The target is a TerB family tellurite resistance protein from Campylobacterales, possibly a single domain of it.

Target sequence: MIKKIRRKIKKVFRELLLYHHSSLEYRAKVLTLVVGVNQEIRPCEKELLYAIACEIYDNDEERAEILVEAVMEYFDKIISDNGLNFDHLVFQIEKETKAVKRFSDKINIDALNKFQSCIDNEEDRVYQQRVIAYLASLKEKYGSV

Starting binder sequence: SLEAIFAEAIAQANPLQRRALKALLRIFQRIFQQIRETGEIPQKNYEMLQEMEILFDDAMATEEGNPAPWMRFLEYSVRKGRENLGLDLEPLLN

Computed backbone of the complex, before any changes:
């Protein structure tokens, strides 16, 4: 009988399914921090979110849409004060970047800087730039080889 | 290691189970290769893995004299392995 082996095979399934979920959720948190900092997501920023998601997933549109939906869900929670706030999101991102070595590679500063072109208000642009600078510092601090 | 787990599993398997486990091994190997190359698992492959796990559980639960759950798992794996991963697993159906 292969009961012990069943458990080992089930563990491989679980590892792969958890890998997919963790990566997408982390990317969504990072993107939400950037596009949500000024408490609105502009139409220009939403268009860029989709374009960036498609680039990340090699034009896998279904997965890109799921990423964008996750960002919108995190943002809605923050705006509606429904179990998530901006400071909690910052804490989660820092903790996960420290704990999971491969996550710093998922912070793409060049891609994040593209959102700056969507903001005309100087004060709002500066706030977003500070968030991007913070993410760059996390990438440098926990990124290595 | 993945190969060691499957070698042990295949050693205890009947002929149909062996073919199904070989299909699963090939699919797992290709998924781990994709992770090494891209750092990601595409959504269609995630959904495939979810369904394969359900079918695998069904097959493990109803093994005694009923080949149908193992055959469903094998057929799904061969079809999705080809569609999603470009794997030629058709020989395992025979």
């Amino acid at each position: 009988m292969i009961k012990k082996i069943r458990r080992k095979i089930k563990k491989v399934f679980r590892e792969l399914l958890l890998y997919h979920h963790s990566s997408l959720e982390y990317r969504a948190k990072v993107l939400t921090l950037v596009v949500g900092v000024n408490q609105e997501i502009r139409p220009c920023e939403k268009e860029l979110l989709y374009a960036i998601a498609c680039e990340i997933y090699d034009n896998d549109e279904e997965r890109a849409e799921i990423l964008v939906e996750a960002v919108m869900e995190y943002f809605d929670k923050i705006i509606s004060d429904n179990g998530l706030n901006f400071d909690h999101l910052v804490f989660q991102i820092e903790k996960e970047t420290k704990a999971v070595k491969r996550f710093s590679d998922k912070i793409n500063i060049d891609a994040l800087n593209k959102f700056q072109s969507c903001i005309d208000n100087e004060e709002d642009r500066v706030y977003q730039q500070r968030v991007i600078a913070y993410l760059a510092s996390l990438k440098e601090k926990y990124g290595s080889v | 290691s993945l190969e060691a787990i499957f070698a042990e599993a295949i050693a205890q398997a009947n002929p149909l189970q062996r073919r199904a486990l070989k299909a699963l091994l090939r699919i797992f190997q290709r998924i781990f290769q994709q992770i090494r190359e891209t750092g990601e698992i595409p959504q269609k492959n995630y959904e495939m893995l979810q369904e394969m796990e359900i079918l695998f559980d069904d097959a493990m639960a109803t093994e005694e004299g009923n080949p149908a759950p193992w055959m469903r798992f094998l057929e799904y794996s061969v079809r999705k392995g080809r569609e999603n991963l470009g794997l030629d697993l058709e020989p395992l159906l025979n």

Every structure and outcome here is a computed prediction, and none rests on a binding measurement.

## Trial 1

What does F6M+E47R do to the starting binder?

Prediction: The pair comes out ahead and becomes the working design, the one later substitutions build on and are compared with. In the binder's first helix, M6 rests against target I9 as F6 did. In the third helix, E47 sat near the like-charged target E62, whereas R47 forms a salt bridge with it. Binder Q43 also gains a hydrogen bond to target R63. Turning repulsion into attraction is a plausible cause, though neither substitution is tested alone.

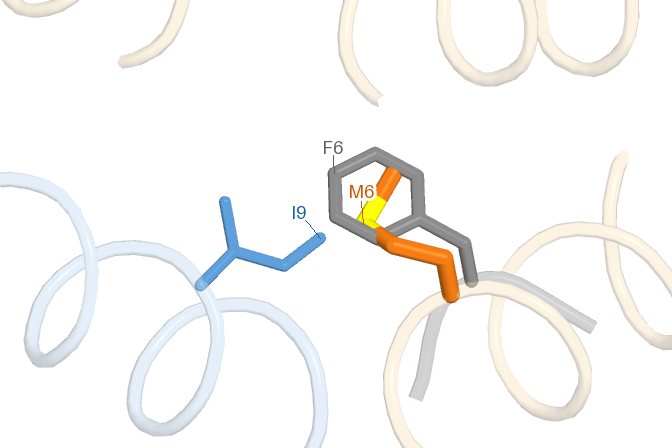
F6M beside target I9, with the old side chain in gray, the new one in orange and the target in blue. These views use one predicted model apiece and draw its polar contacts as dashes; some don't hold up in repeat predictions, and the text doesn't count them.

## Trial 2

How does A9V, in the binder's first helix, fare?

Prediction: It comes out behind and is dropped. A9 only grazed target I5 and I9, and valine finds no lasting contact. The pose shifts, and binder L2, I5 and M6 lose their packing against target V12, K8 and I9, respectively. The branched side chain may be an awkward fit here.

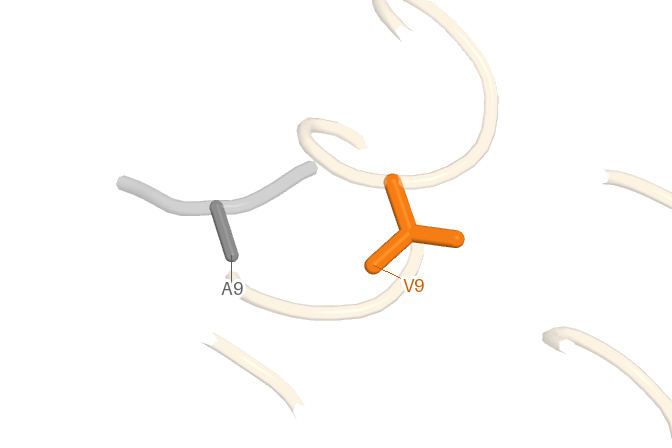
A9V, with the old binder laid onto the new pose and no target residue close enough to draw.

## Trial 3

What happens with Y46L in the binder's third helix?

Prediction: The variant falls behind, so Y46 stays. Leucine touches target L17 and H20 just as tyrosine did. Binder I41, however, loses its packing and backbone hydrogen bond with target H20, bonding to target R63 instead, and binder E8 loses its salt bridge with target K8. These indirect changes may account for the result.

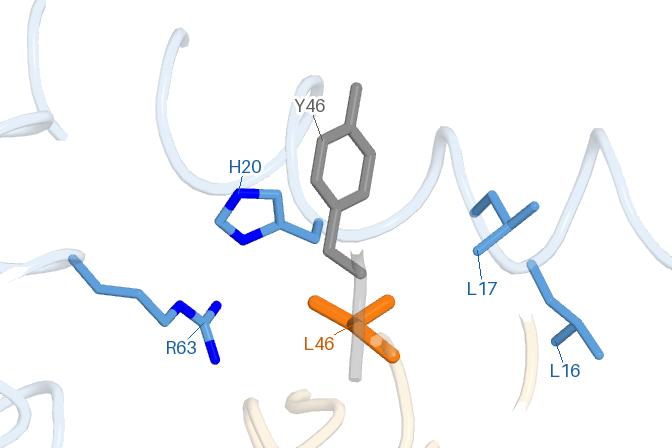
Y46L with target L16, L17, H20 and R63.

## Trial 4

What does F32Q change in the binder's second helix?

Prediction: It comes out about level and is not adopted. F32 lay against target V12 and L16, while the polar glutamine has no consistent partner. Binder G39 gains a backbone hydrogen bond to target K106. The ring's hydrophobic contacts appear dispensable in this setting.

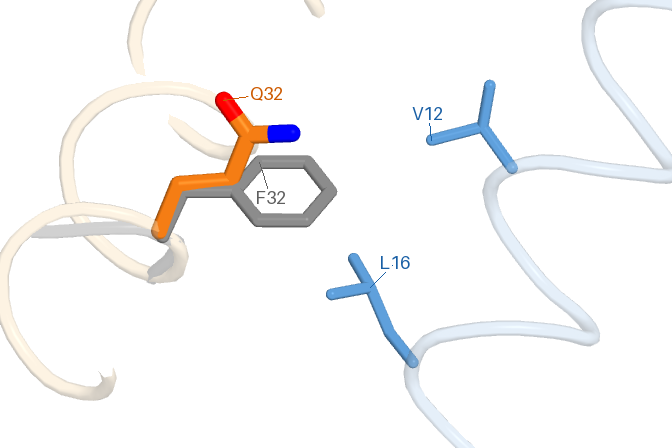
F32Q with target V12 and L16.

## Trial 5

How does Y46A compare with the working design?

Prediction: Alanine comes out ahead and is carried forward. It keeps tyrosine's contact with target H20 but no longer reaches target L17, which binder L49 and Q50 now pack against. Binder E53 loses its packing on target K10. A very small side chain may let this helix settle against the target in a way that neither tyrosine nor leucine allows.

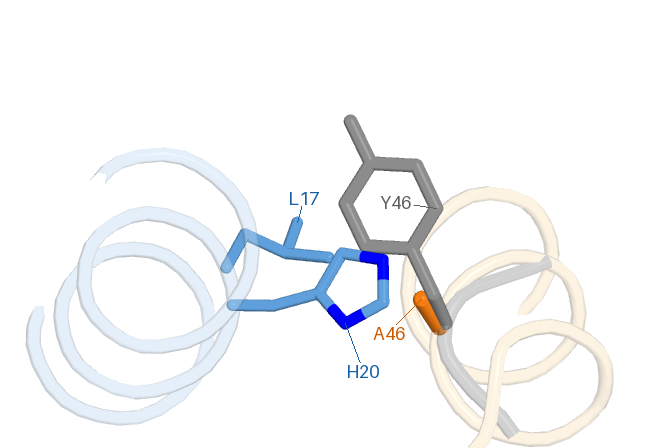
Y46A with target L17 and H20.

## Trial 6

What follows from F28Y+I41Y?

Prediction: The pair lands far behind and is discarded. In the binder's second helix, F28 covered target V12, F13 and L16, while the loop residue I41 nestled against target L16, Y19 and H20. The variant cannot be placed reliably, so its contacts are unknown. A hydroxyl in a hydrophobic patch or a bulky ring in the loop could each be responsible.

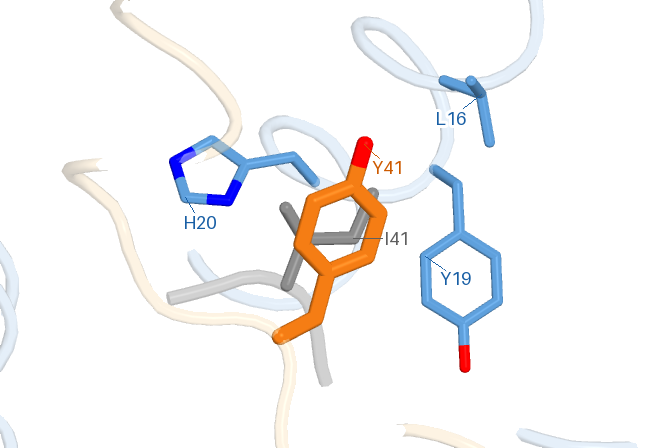
I41Y with target L16, Y19 and H20, the variant laid onto the earlier design's pose.

## Trial 7

Where does Q12W+E53D leave the binder?

Prediction: It ends up about even, and neither substitution is kept. In the first helix, Q12 only brushed target I2 and I5, whereas tryptophan packs against I2. In the third helix, the shorter D53 keeps E53's salt bridge to target K10 and contact with target F13, but loses the bridge to target R14. Gains and losses may cancel, or all may be minor.

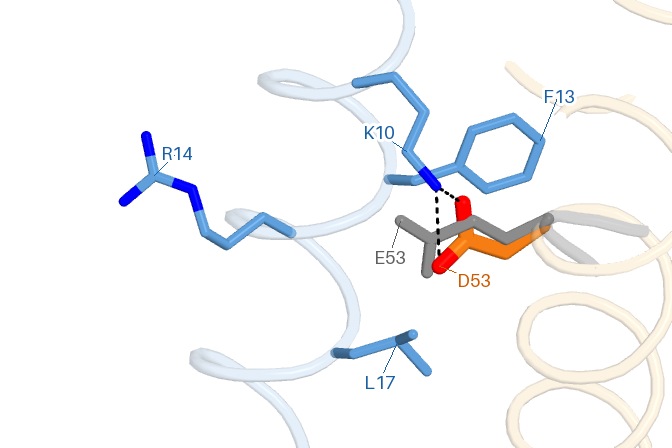
E53D with target K10, F13, R14 and L17.

## Trial 8

What is the effect of L24V in the binder's second helix?

Prediction: The variant is neither clearly ahead nor behind, and L24 remains. Leucine reached target F13, while the shorter valine makes no stable contact with the target. That contact seems to contribute little, perhaps because binder F28, L49 and F56 also surround F13.

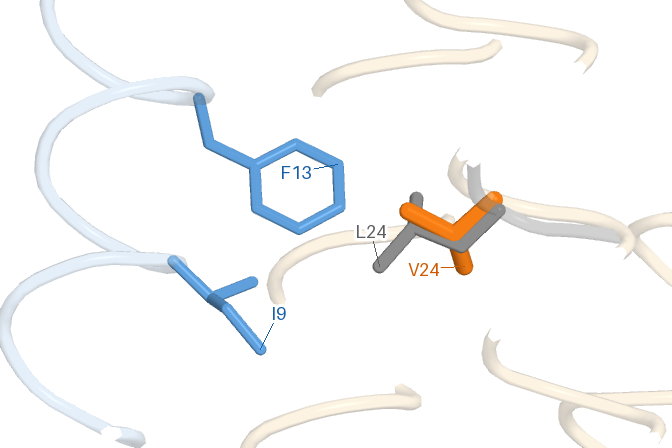
L24V with target I9 and F13.

## Trial 9

How does I35A, late in the binder's second helix, turn out?

Prediction: It moves ahead and joins the working design. Like isoleucine, alanine touches target Y19, and its backbone now also hydrogen-bonds to that residue, as binder G39 formerly did. Binder F32 gains packing against target E15. Binder Q43 gains packing against target H20 but gives up a backbone hydrogen bond to target D60. Less bulk may let the helix approach Y19 more closely.

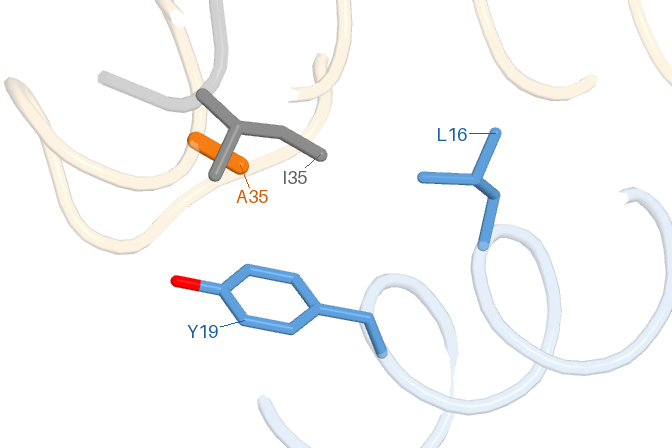
I35A with target L16 and Y19.

## Trial 10

What does L24K do in the binder's second helix?

Prediction: It comes out far behind and is set aside. Leucine lay against target F13, but the lysine variant yields no trustworthy pose. Since valine gave up that contact at little cost, the likelier trouble is a long, charged side chain in hydrophobic surroundings.

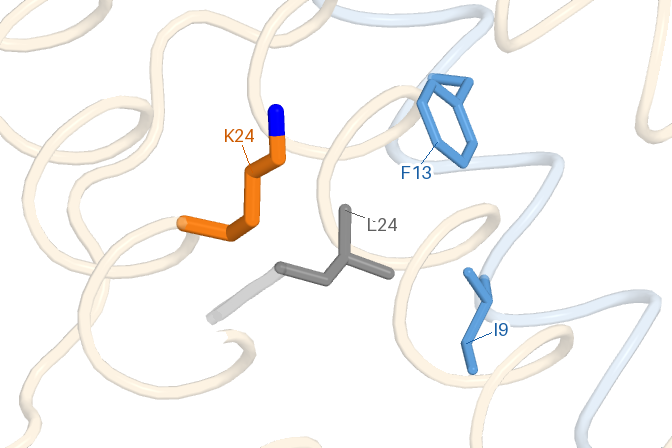
L24K with target I9 and F13, the variant laid onto the earlier design's pose.

## Trial 11

How does the binder respond to F56S in its third helix?

Prediction: It holds roughly level, and F56 is retained. The ring spanned target R6, I9, K10 and F13, whereas serine only skims F13. Binder E53 also loses its salt bridge to target K10. New packing by binder Q12, M60 and W70 against target I2, I9 and M1, respectively, may compensate.

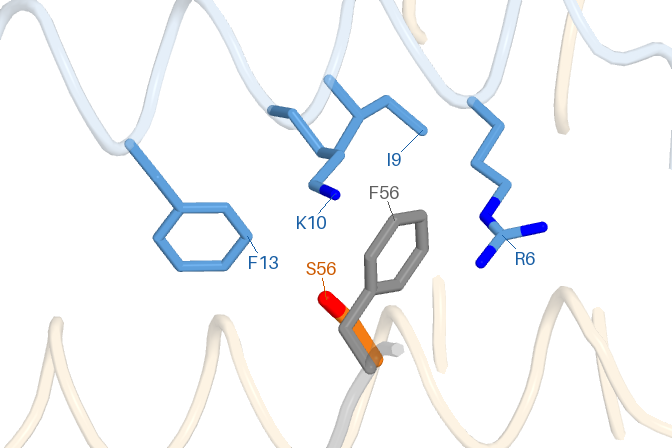
F56S with target R6, I9, K10 and F13.

## Trial 12

What comes of L24Y+Q43A?

Prediction: This combination falls far behind and is not kept. Binder L24 touched target F13. Binder Q43, in the third helix, hydrogen-bonded to target H20 and R63 and packed against target E62. The variant's placement is too uncertain to show contacts. Crowding by tyrosine, the loss of glutamine's hydrogen bonds, or both could be the cause.

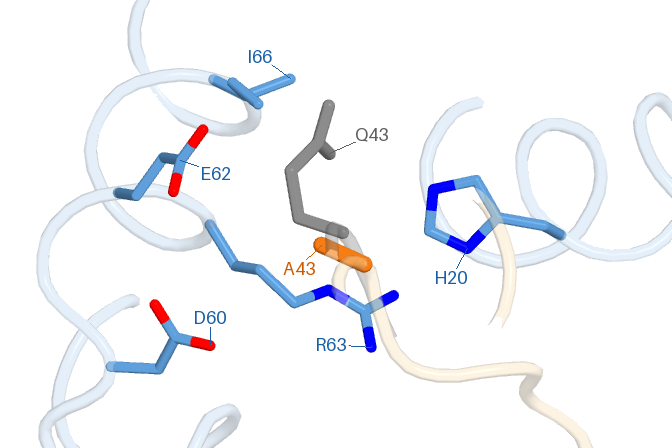
Q43A with target H20, D60, E62, R63 and I66.

## Trial 13

How does F28N+L49I perform?

Prediction: The pair comes out behind, leaving the working design unchanged. In the binder's third helix, I49 keeps leucine's contacts with target F13, L16 and L17. In the second, N28 reaches only target L16, giving up the ring's contacts with target V12 and F13. Binder M6 and F32 also lose contact with target I9 and V12, respectively. Reduced hydrophobic cover at position 28 is the likelier cause, but is not isolated.

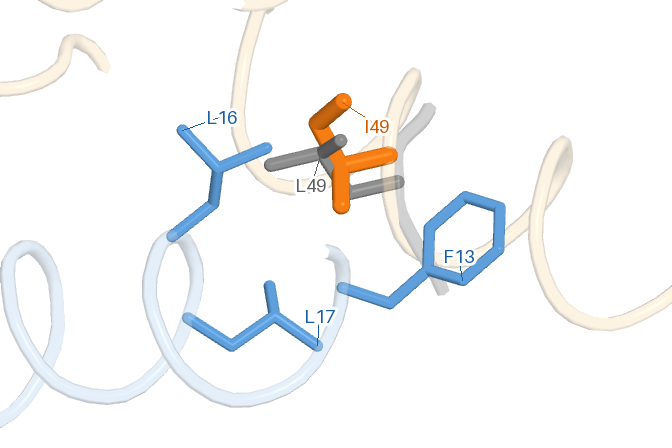
L49I with target F13, L16 and L17.

## Trial 14

What does E53W bring to the binder's third helix?

Prediction: It finishes about even and is passed over. Glutamate formed a salt bridge with target K10 and touched target F13. Tryptophan loses the bridge but spreads across target K10, F13, R14 and L17. Broader packing may roughly offset the lost charge pairing.

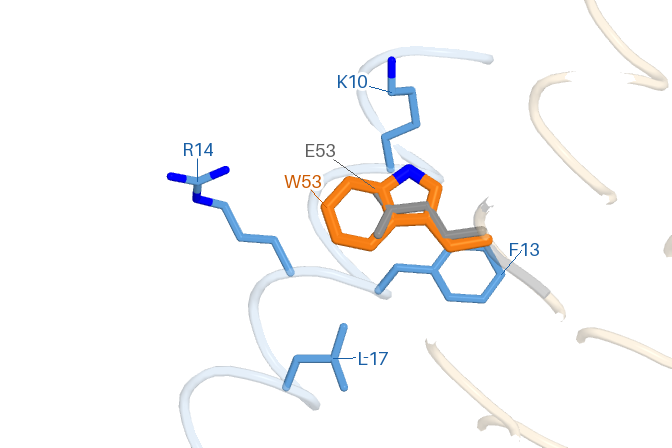
E53W with target K10, F13, R14 and L17.

## Trial 15

What happens with R47K in the binder's third helix?

Prediction: The two come out about level, so arginine stays. Lysine makes the same salt bridge with target E62, which suggests that the positive charge matters more than which side chain carries it.

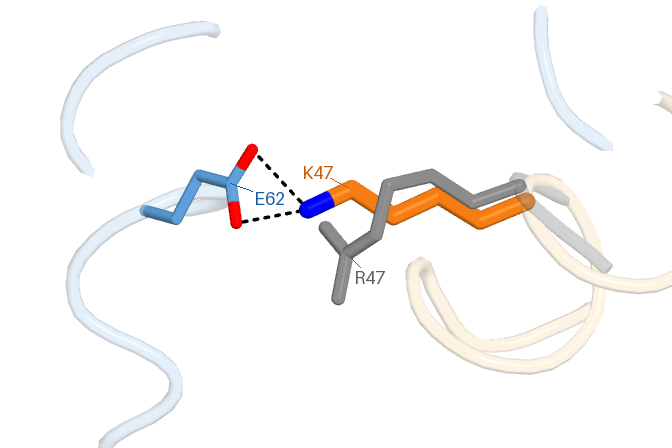
R47K with target E62.

## Trial 16

How does I41S, in the binder's loop, fare?

Prediction: Serine ends up far behind and is rejected. It keeps the backbone hydrogen bond to target H20, adds a side-chain one, and bonds through the backbone to target R63. However, isoleucine's packing against target L16, Y19 and H20 disappears, as does that of binder Q43 against target H20 and E62. Extra hydrogen bonds apparently cannot replace a well-fitted hydrophobic side chain here.

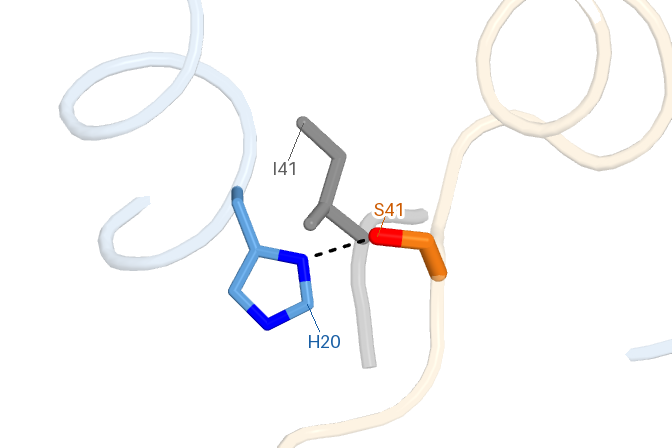
I41S with target H20, the old binder laid onto the new pose.

## What the target wants

The best design overall carries F6M+I35A+Y46A+E47R. It comes out far ahead of the start in the prediction, with a confidently modelled interface.

Final binder sequence: SLEAIMAEAIAQANPLQRRALKALLRIFQRIFQQARETGEIPQKNARMLQEMEILFDDAMATEEGNPAPWMRFLEYSVRKGRENLGLDLEPLLN

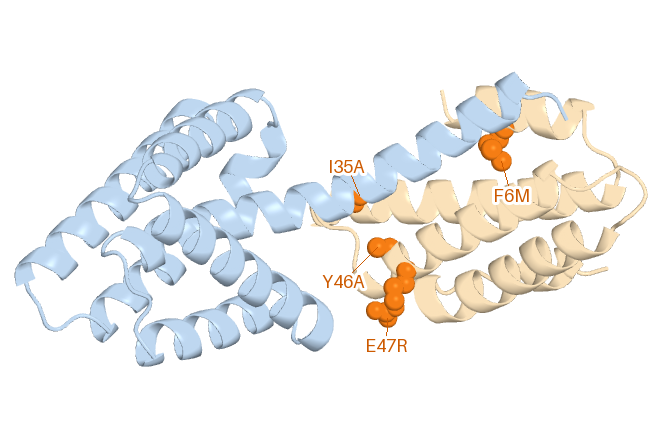
The final complex, with the target in pale blue, the binder in pale orange and the changed side chains as orange spheres.

The predictions favor hydrophobic cover along target V12, F13, L16, L17, Y19 and H20. Binder I41 has the clearest support as an anchor. F28 and the hydrogen-bonding Q43 also look worth keeping, although each was changed only in pairs. Alanine is favored at binder positions 35 and 46, facing target Y19 and H20, and is preferred to valine at position 9.

Around this core, the predictions favor complementary charge, with arginine or lysine at binder position 47 opposite target E62. Binder E40 pairs with target R27, R63 and K106, and binder D57 with target R6 and K10, though neither was varied. Binder positions 32, 53 and 56 appear tolerant, and position 24 accepts leucine or valine.

The predictions argue against lysine at binder position 24, serine at 41 and leucine at 46. They also disfavor the pairs F28Y+I41Y, L24Y+Q43A and F28N+L49I.